The target is a nuclear transport factor 2 family protein from Pseudomonadota. The site considered here combines a helical stretch near its C-terminus with neighboring strands and loops.

Target sequence: MNSAGSLFCSPLEAGADVFPIRGGRMSDHDEIRNLFATYSHLYDDGLIEEWGQLFKHGSYTFMGKKFTGTKEILDWIIPTSIRKGCRHLIFNIAIHVNGNKATSKSDFVTIARDATGTLKIDNPESVWGRYDDTLNKIDGRWWFGDRVVTLDNDAAAINVWNWNRKNAEVYVERKADLYK

Starting minibinder, 75 residues: MSYRELLRLIFRFMMYLIFFKGPSDKSAELFDRFVEIYEKTNGDVDDPEMQKILEQFLREFPDEIDEFQRFYAEQ

The two are predicted to dock like this:
Amino acid sequence: MNSAGSLFCSPLEAGADVFPIRGGRMSDHDEIRNLFATYSHLYDDGLIEEWGQLFKHGSYTFMGKKFTGTKEILDWIIPTSIRKGCRHLIFNIAIHVNGNKATSKSDFVTIARDATGTLKIDNPESVWGRYDDTLNKIDGRWWFGDRVVTLDNDAAAINVWNWNRKNAEVYVERKADLYK
Amino acid sequence: MSYRELLRLIFRFMMYLIFFKGPSDKSAELFDRFVEIYEKTNGDVDDPEMQKILEQFLREFPDEIDEFQRFYAEQ
């Protein structure tokens, strides 16, 4: 955060991000937003082991079941639920930071691809939901505490099923590539 | 427990079989039928076809009921 109230910043403290000071001058809010973007990029790109590492200090709660740590999460998600090739959008992000702890509430949508592989903003198989997060700063970095996923309704679970069924052959071929 | 509470529990059981345990050939086939009925009835749990398919999940997977209960009791 730029120093507030100074009429004369060092040459461009208002643009401090243009002239970085070594030592990681991103705000806590910026780091947490980057963590959320990283979550989406890793998952959507099929880098599922790296995605799971985001939770090595935390947990992932899905439809009322909590999975703690990378191993437990990956043991569950790899065989049961993969929406690789969709696009996570995380928005309406509210963050409250208190020292080395934070909470967040956000909305998300996973935008599904149609039969031609095209992302469609209005695809009815898209999955809508909300994240309720706790976050912890550990050794100068922000990590997920608990990410609680709430699907918007029962139809969201059906959309996950329909996507997986329609892409079963693609999933099988890409899964083999993923783990080789 | 009331009949509506039972239907709610069966829905959670079905979600457990599909999304947490992982589908088998049998549970996948039954879930595809559920999806068809759900779309036809717009998810109306008062529709007899919805009630029948939900009850069928309970009848077809009796051996999985105890693991389902443990799965959620450990939260």

Nothing here was measured: structures and outcomes alike are computed predictions. Substitutions are always in the binder, and each mutant is compared with the working design, the best so far. The starting binder has no reliably modelled position on the target.

## Mutant 1: position 33

p.Arg33Lys exchanges positive side chains in helix 2. Predicted binding remains comparable, and the starting design stays. Lys33 makes no consistent target contact.

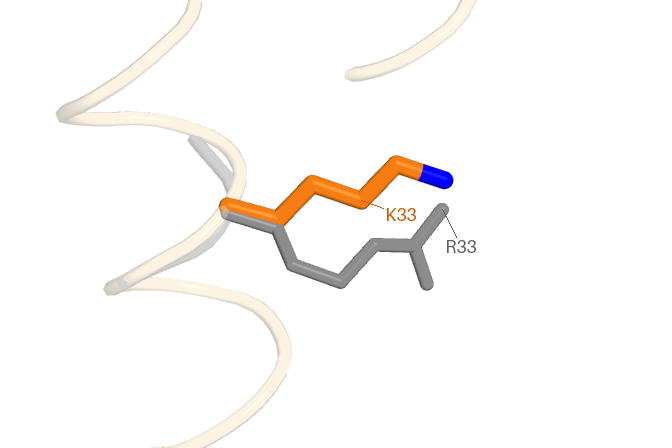
p.Arg33Lys, old side chain gray and new orange; target residues, blue in other close-ups, are too distant to draw. These views use one predicted model apiece and draw its polar contacts as dashes; the discussion ignores those that don't recur across predictions.

## Mutant 2: position 18

p.Ile18Tyr adds an aromatic ring to helix 1. This binder is predicted to stick about as well as the working design and is set aside. Its placement remains uncertain.

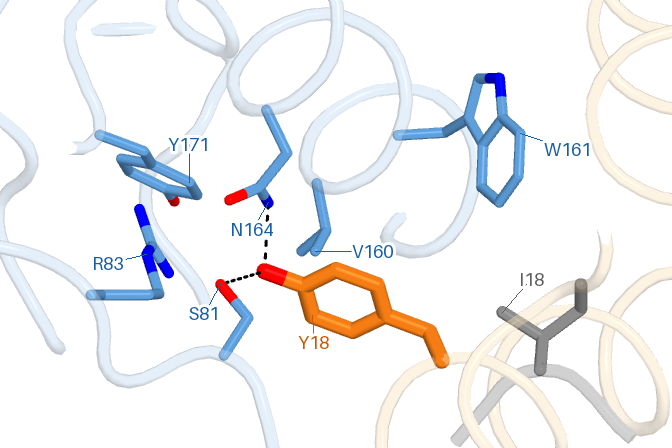
p.Ile18Tyr with target Val160, Trp161 and Asn164.

## Mutant 3: position 22

p.Gly22Leu replaces a loop glycine. Predicted affinity falls, with docking still unresolved. The loop may need glycine's flexibility.

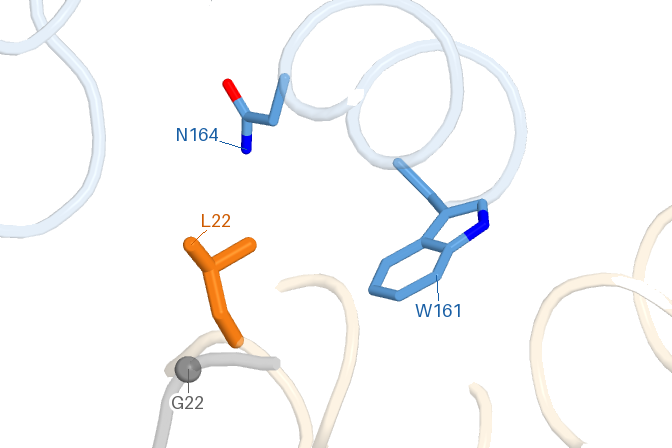
p.Gly22Leu with target Trp161 and Asn164, the old binder overlaid on the new pose.

## Mutant 4: positions 18 and 20

p.Ile18Val/p.Phe20Leu shrinks two hydrophobic residues in helix 1. Modelled engagement likely remains steady, and neither is kept. No dependable pose emerges.

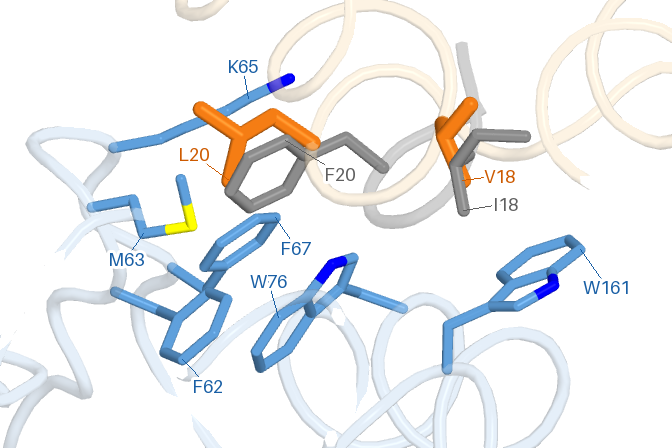
p.Ile18Val/p.Phe20Leu with target Phe62, Trp76 and Trp161.

## Mutant 5: positions 11, 19, 38 and 71

p.Phe11Tyr/p.Phe19Trp/p.Tyr38Leu/p.Phe71Met alters aromatics in helices 1, 2 and 4. Predicted binding deteriorates, with no reliable contacts to explain why.

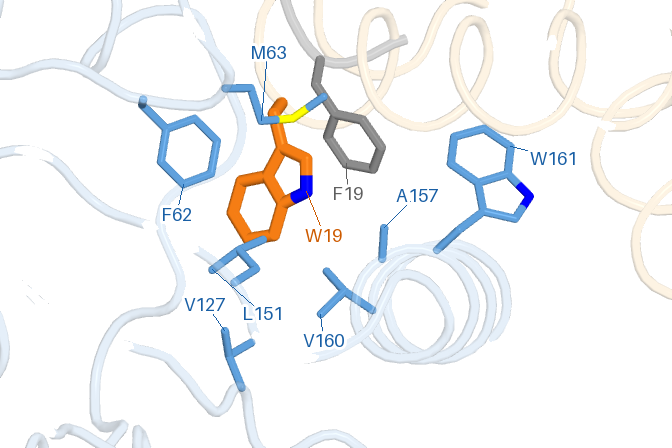
p.Phe19Trp with target Phe62, Met63 and Val160.

## Mutant 6: position 27

p.Ser27Leu makes a small polar residue in helix 2 hydrophobic. The binder is predicted to stick better and becomes the working design. It now docks in a defined position, although Leu27 has no persistent target contact. Leucine may stabilize the binder's own fold.

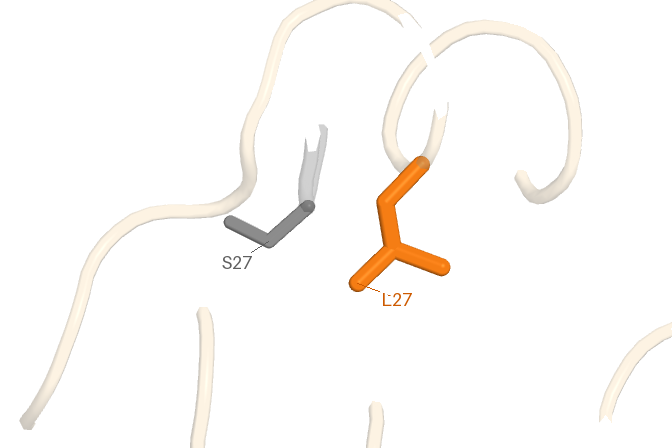
p.Ser27Leu, with no target residue near enough to draw.

## Mutant 7: position 11

p.Phe11Ala removes a helix 1 ring resting against target Asp154, Ala155, Ala157 and Ile158. Predicted affinity falls. Docking becomes uncertain, suggesting that the ring helps seat the binder on this target helix.

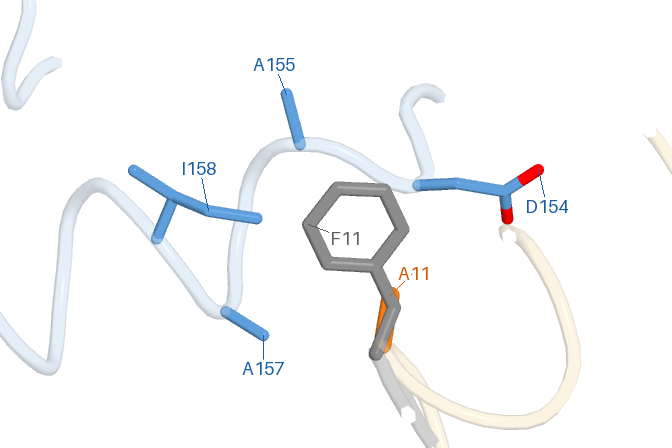
p.Phe11Ala with target Asp154, Ala155, Ala157 and Ile158.

## Mutant 8: position 19

p.Phe19Ala trims a helix 1 residue that touches target Phe62, Ser81 and Val160 and has a backbone hydrogen bond to Trp76. Modelled engagement likely intensifies, and the substitution is kept. Ala19 retains the Phe62 contact and the hydrogen bond, so the ring seems dispensable here, though the contacts do not explain the gain.

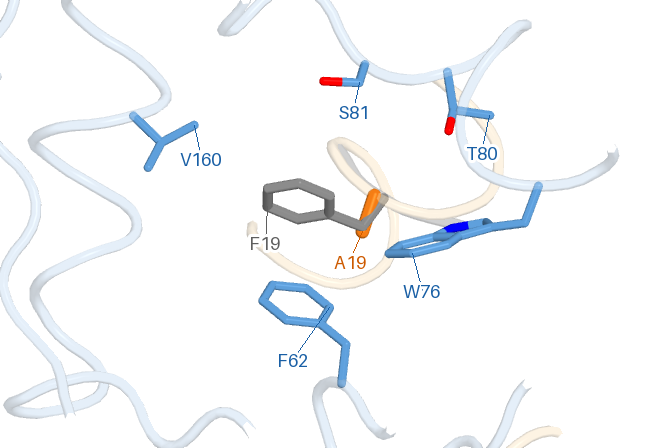
p.Phe19Ala with target Phe62, Trp76, Ser81 and Val160.

## Mutant 9: positions 15 and 25

In p.Met15Leu/p.Asp25Glu, the helix 1 methionine starts among target Phe62, Met63, Leu151, Ala157 and Val160; the helix 2 aspartate has no regular partner. Predicted binding deteriorates. Glu25 forms a salt bridge with target Arg165 and binder Phe11 reaches target Ala157, but Leu15 loses target Phe62, which may outweigh both.

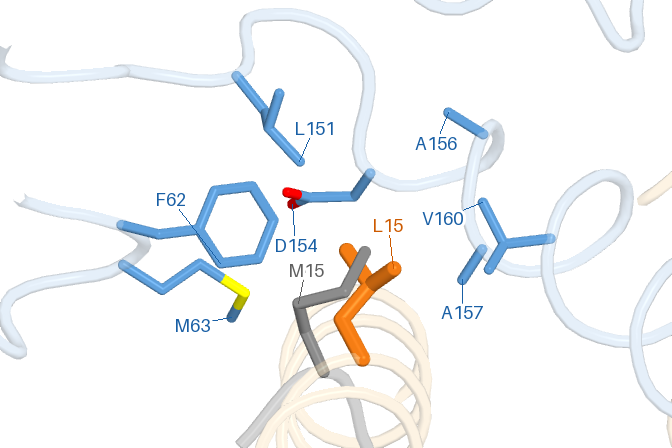
p.Met15Leu with target Phe62, Met63 and Leu151.

## Mutant 10: positions 11 and 35

p.Phe11Tyr/p.Val35Phe enlarges Phe11, now against target Asp154, Ala155 and Ile158, and helix 2's Val35, against target Ile158 and Trp161. The binder is predicted to stick far worse. It loses its defined pose, perhaps because either larger side chain crowds the target helix.

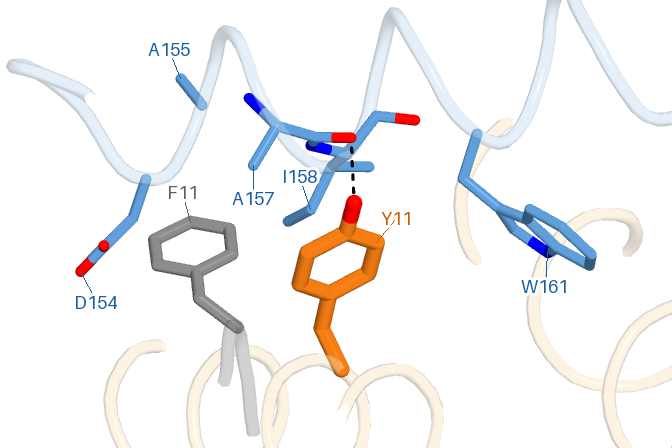
p.Phe11Tyr with target Asp154, Ala155 and Ile158.

## Mutant 11: position 15

p.Met15Leu alone changes the methionine lying between target Phe62 and Val160. Predicted affinity falls. Leu15 again loses Phe62 while binder Phe11 gains target Ala157, suggesting that branched leucine lacks methionine's useful reach in this design.

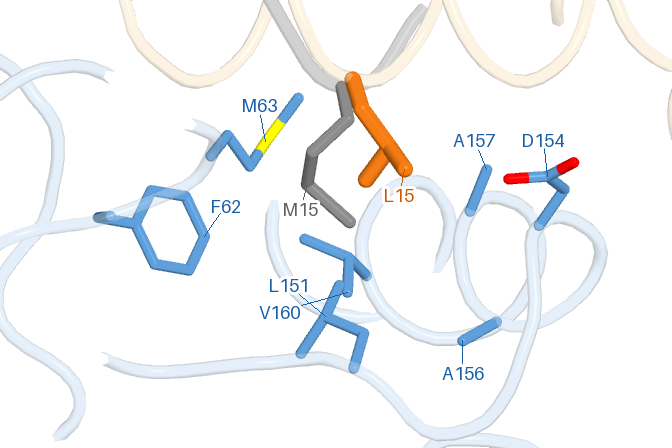
p.Met15Leu with target Phe62, Ala157 and Val160.

## Mutant 12: position 14

p.Met14Val shortens a helix 1 side chain spanning target Ala157, Ile158 and Trp161. Modelled engagement likely fades sharply. No reliable pose remains; valine probably cannot fill that space, and it also suits helices less well.

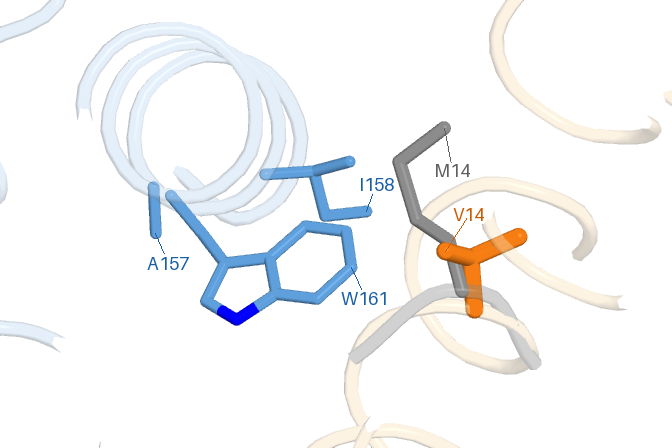
p.Met14Val with target Ala157, Ile158 and Trp161.

## Mutant 13: positions 18, 28, 32 and 38

p.Ile18Trp/p.Ala28Val/p.Asp32Thr/p.Tyr38Lys changes a broad patch. Ile18 touches target Val160 and Trp161, Ala28 meets that same tryptophan, and Tyr38 meets target Ile158. Asp32 hydrogen-bonds to target Trp161 and pairs with Arg165. Predicted binding deteriorates greatly, and placement becomes uncertain. Crowding and lost polar bonds are plausible causes, but no single substitution can be blamed.

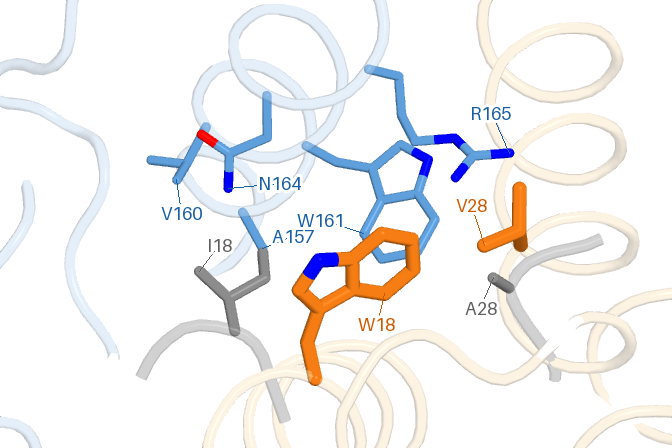
p.Ile18Trp/p.Ala28Val overlaid on the earlier pose, with target Val160, Trp161 and Arg165.

## Mutant 14: position 11

p.Phe11Asn replaces the ring against target Asp154, Ala155 and Ile158 with an amide. The binder is predicted to stick less well. Asn11 hydrogen-bonds to Asp154's backbone but loses Ile158, while binder Met15 and Val35 gain target Ala156 and Asn162, respectively. These additions apparently cannot replace the ring's hydrophobic coverage.

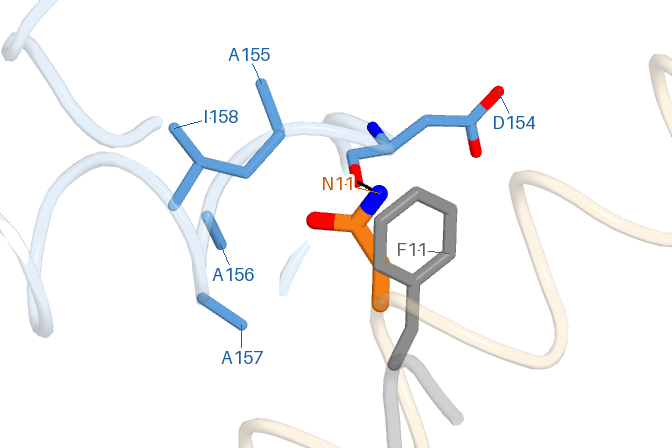
p.Phe11Asn with target Asp154, Ala155 and Ile158.

## Mutant 15: position 35

p.Val35His puts a polar ring where valine meets target Ile158 and Trp161. Predicted affinity falls. His35 trades Trp161 for target Asn162, and binder Met15 loses target Val160. A compact nonpolar residue probably fits better.

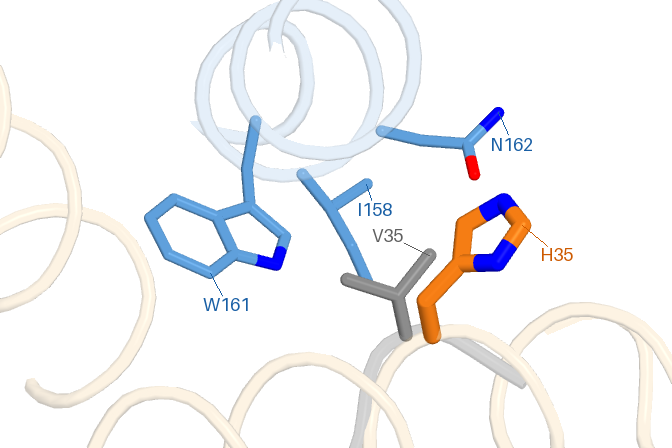
p.Val35His with target Ile158, Trp161 and Asn162.

## Mutant 16: positions 17, 19, 25 and 72

Next comes p.Leu17Gln/p.Ala19Phe/p.Asp25Glu/p.Tyr72Phe. Leu17 and Asp25 lack regular target partners, Ala19 contacts target Phe62 and Trp76, and helix 4's Tyr72 leans on target Met63, hydrogen-bonding to its backbone. Modelled engagement likely intensifies, and all four carry forward.

The restored Phe19 adds target Val160, and binder Phe11 gains target Ala157. Phe72 keeps its packing without the hydrogen bond, while Gln17 and Glu25 make no lasting target contact. Extra hydrophobic packing may help, but the credit cannot be assigned, especially as alanine was favored at position 19 earlier.

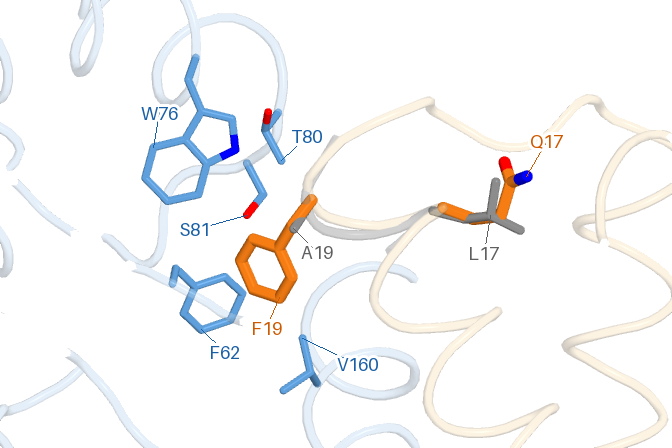
p.Leu17Gln/p.Ala19Phe with target Phe62, Trp76 and Val160.

## Mutant 17: positions 15 and 72

p.Met15Leu/p.Phe72Leu changes Met15, now touching target Met63, Leu151, Ala157 and Val160, and Phe72, also against Met63. Predicted binding improves, and both are kept. Leu15 retains those partners; Leu72 no longer holds the target, while binder Phe68 picks up Met63. Leucine may now be tolerated at position 15 because there is no contact with target Phe62 left for it to lose.

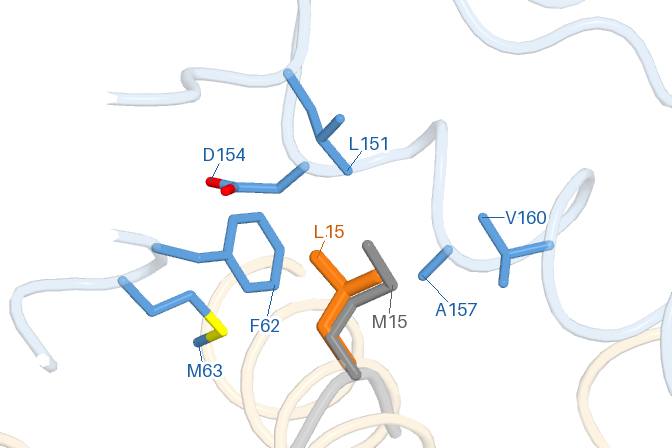
p.Met15Leu with target Met63, Leu151, Ala157 and Val160.

## Mutant 18: positions 11, 12, 20 and 25

p.Phe11Leu/p.Arg12Gln/p.Phe20Tyr/p.Glu25Met spans the interface. Phe11 covers the target helix around Ala157, and Arg12 touches target Asp154. Phe20 nestles among target Phe62, Met63, Lys65, Phe67 and Trp76, while Glu25 now pairs with target Arg165. The binder is predicted to stick far worse.

Gln12 keeps its contact, but Leu11 loses target Ala157, Met25 loses the salt bridge, and Tyr20 retains only target Lys65 and Phe67. A hydroxyl may suit that largely nonpolar pocket poorly, though any of these losses could contribute.

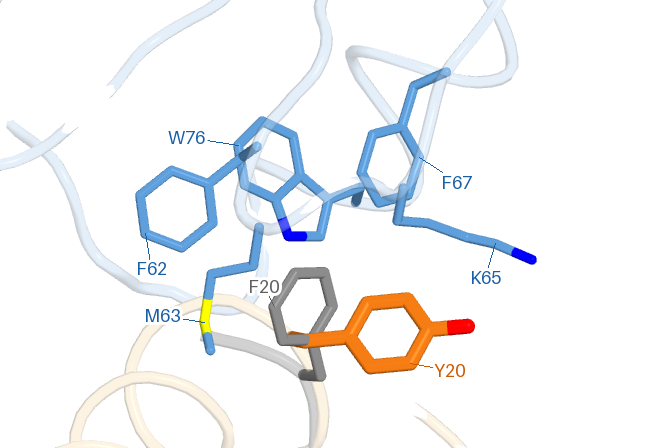
p.Phe20Tyr with target Phe62, Met63, Lys65, Phe67 and Trp76.

## The final design

Mutant 17 is the overall best, predicted to bind far better than the start. It carries p.Met15Leu/p.Leu17Gln/p.Asp25Glu/p.Ser27Leu/p.Tyr72Leu.

Final sequence: MSYRELLRLIFRFMLYQIFFKGPSEKLAELFDRFVEIYEKTNGDVDDPEMQKILEQFLREFPDEIDEFQRFLAEQ

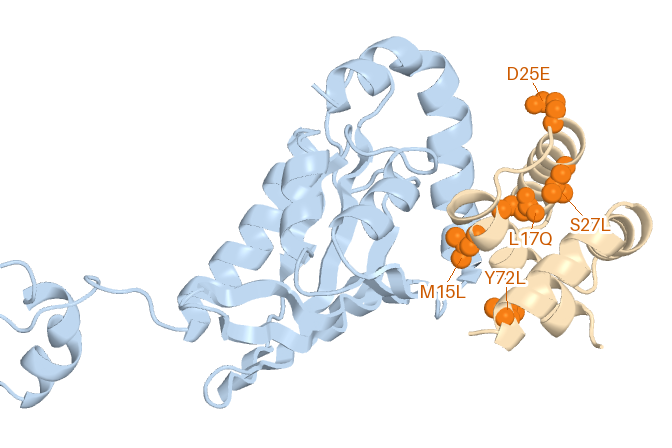
The final complex, target pale blue and binder pale orange, with side chains that differ from the start as orange spheres.

## What this target wants

The predictions favor a hydrophobic face against the target helix bearing Ala157, Ile158, Val160 and Trp161. The clearest preferences are phenylalanine at binder position 11, long, flexible methionine at 14 and compact valine at 35. Binder Ile18, Ala28 and Tyr38 extend that face, and Phe20 fills the pocket by target Phe62 and Trp76, though their individual importance is less certain.

Around this core, the favored model pairs binder Arg8 with target Asp154, and binder Glu25 and Asp32 with target Arg165. Leucine at binder position 27 seems to help indirectly. Context decides between methionine and leucine at 15, and between alanine and phenylalanine at 19.

The predictions argue against small or polar residues at 11, valine at 14, leucine in place of Gly22 and bulky rings at 35.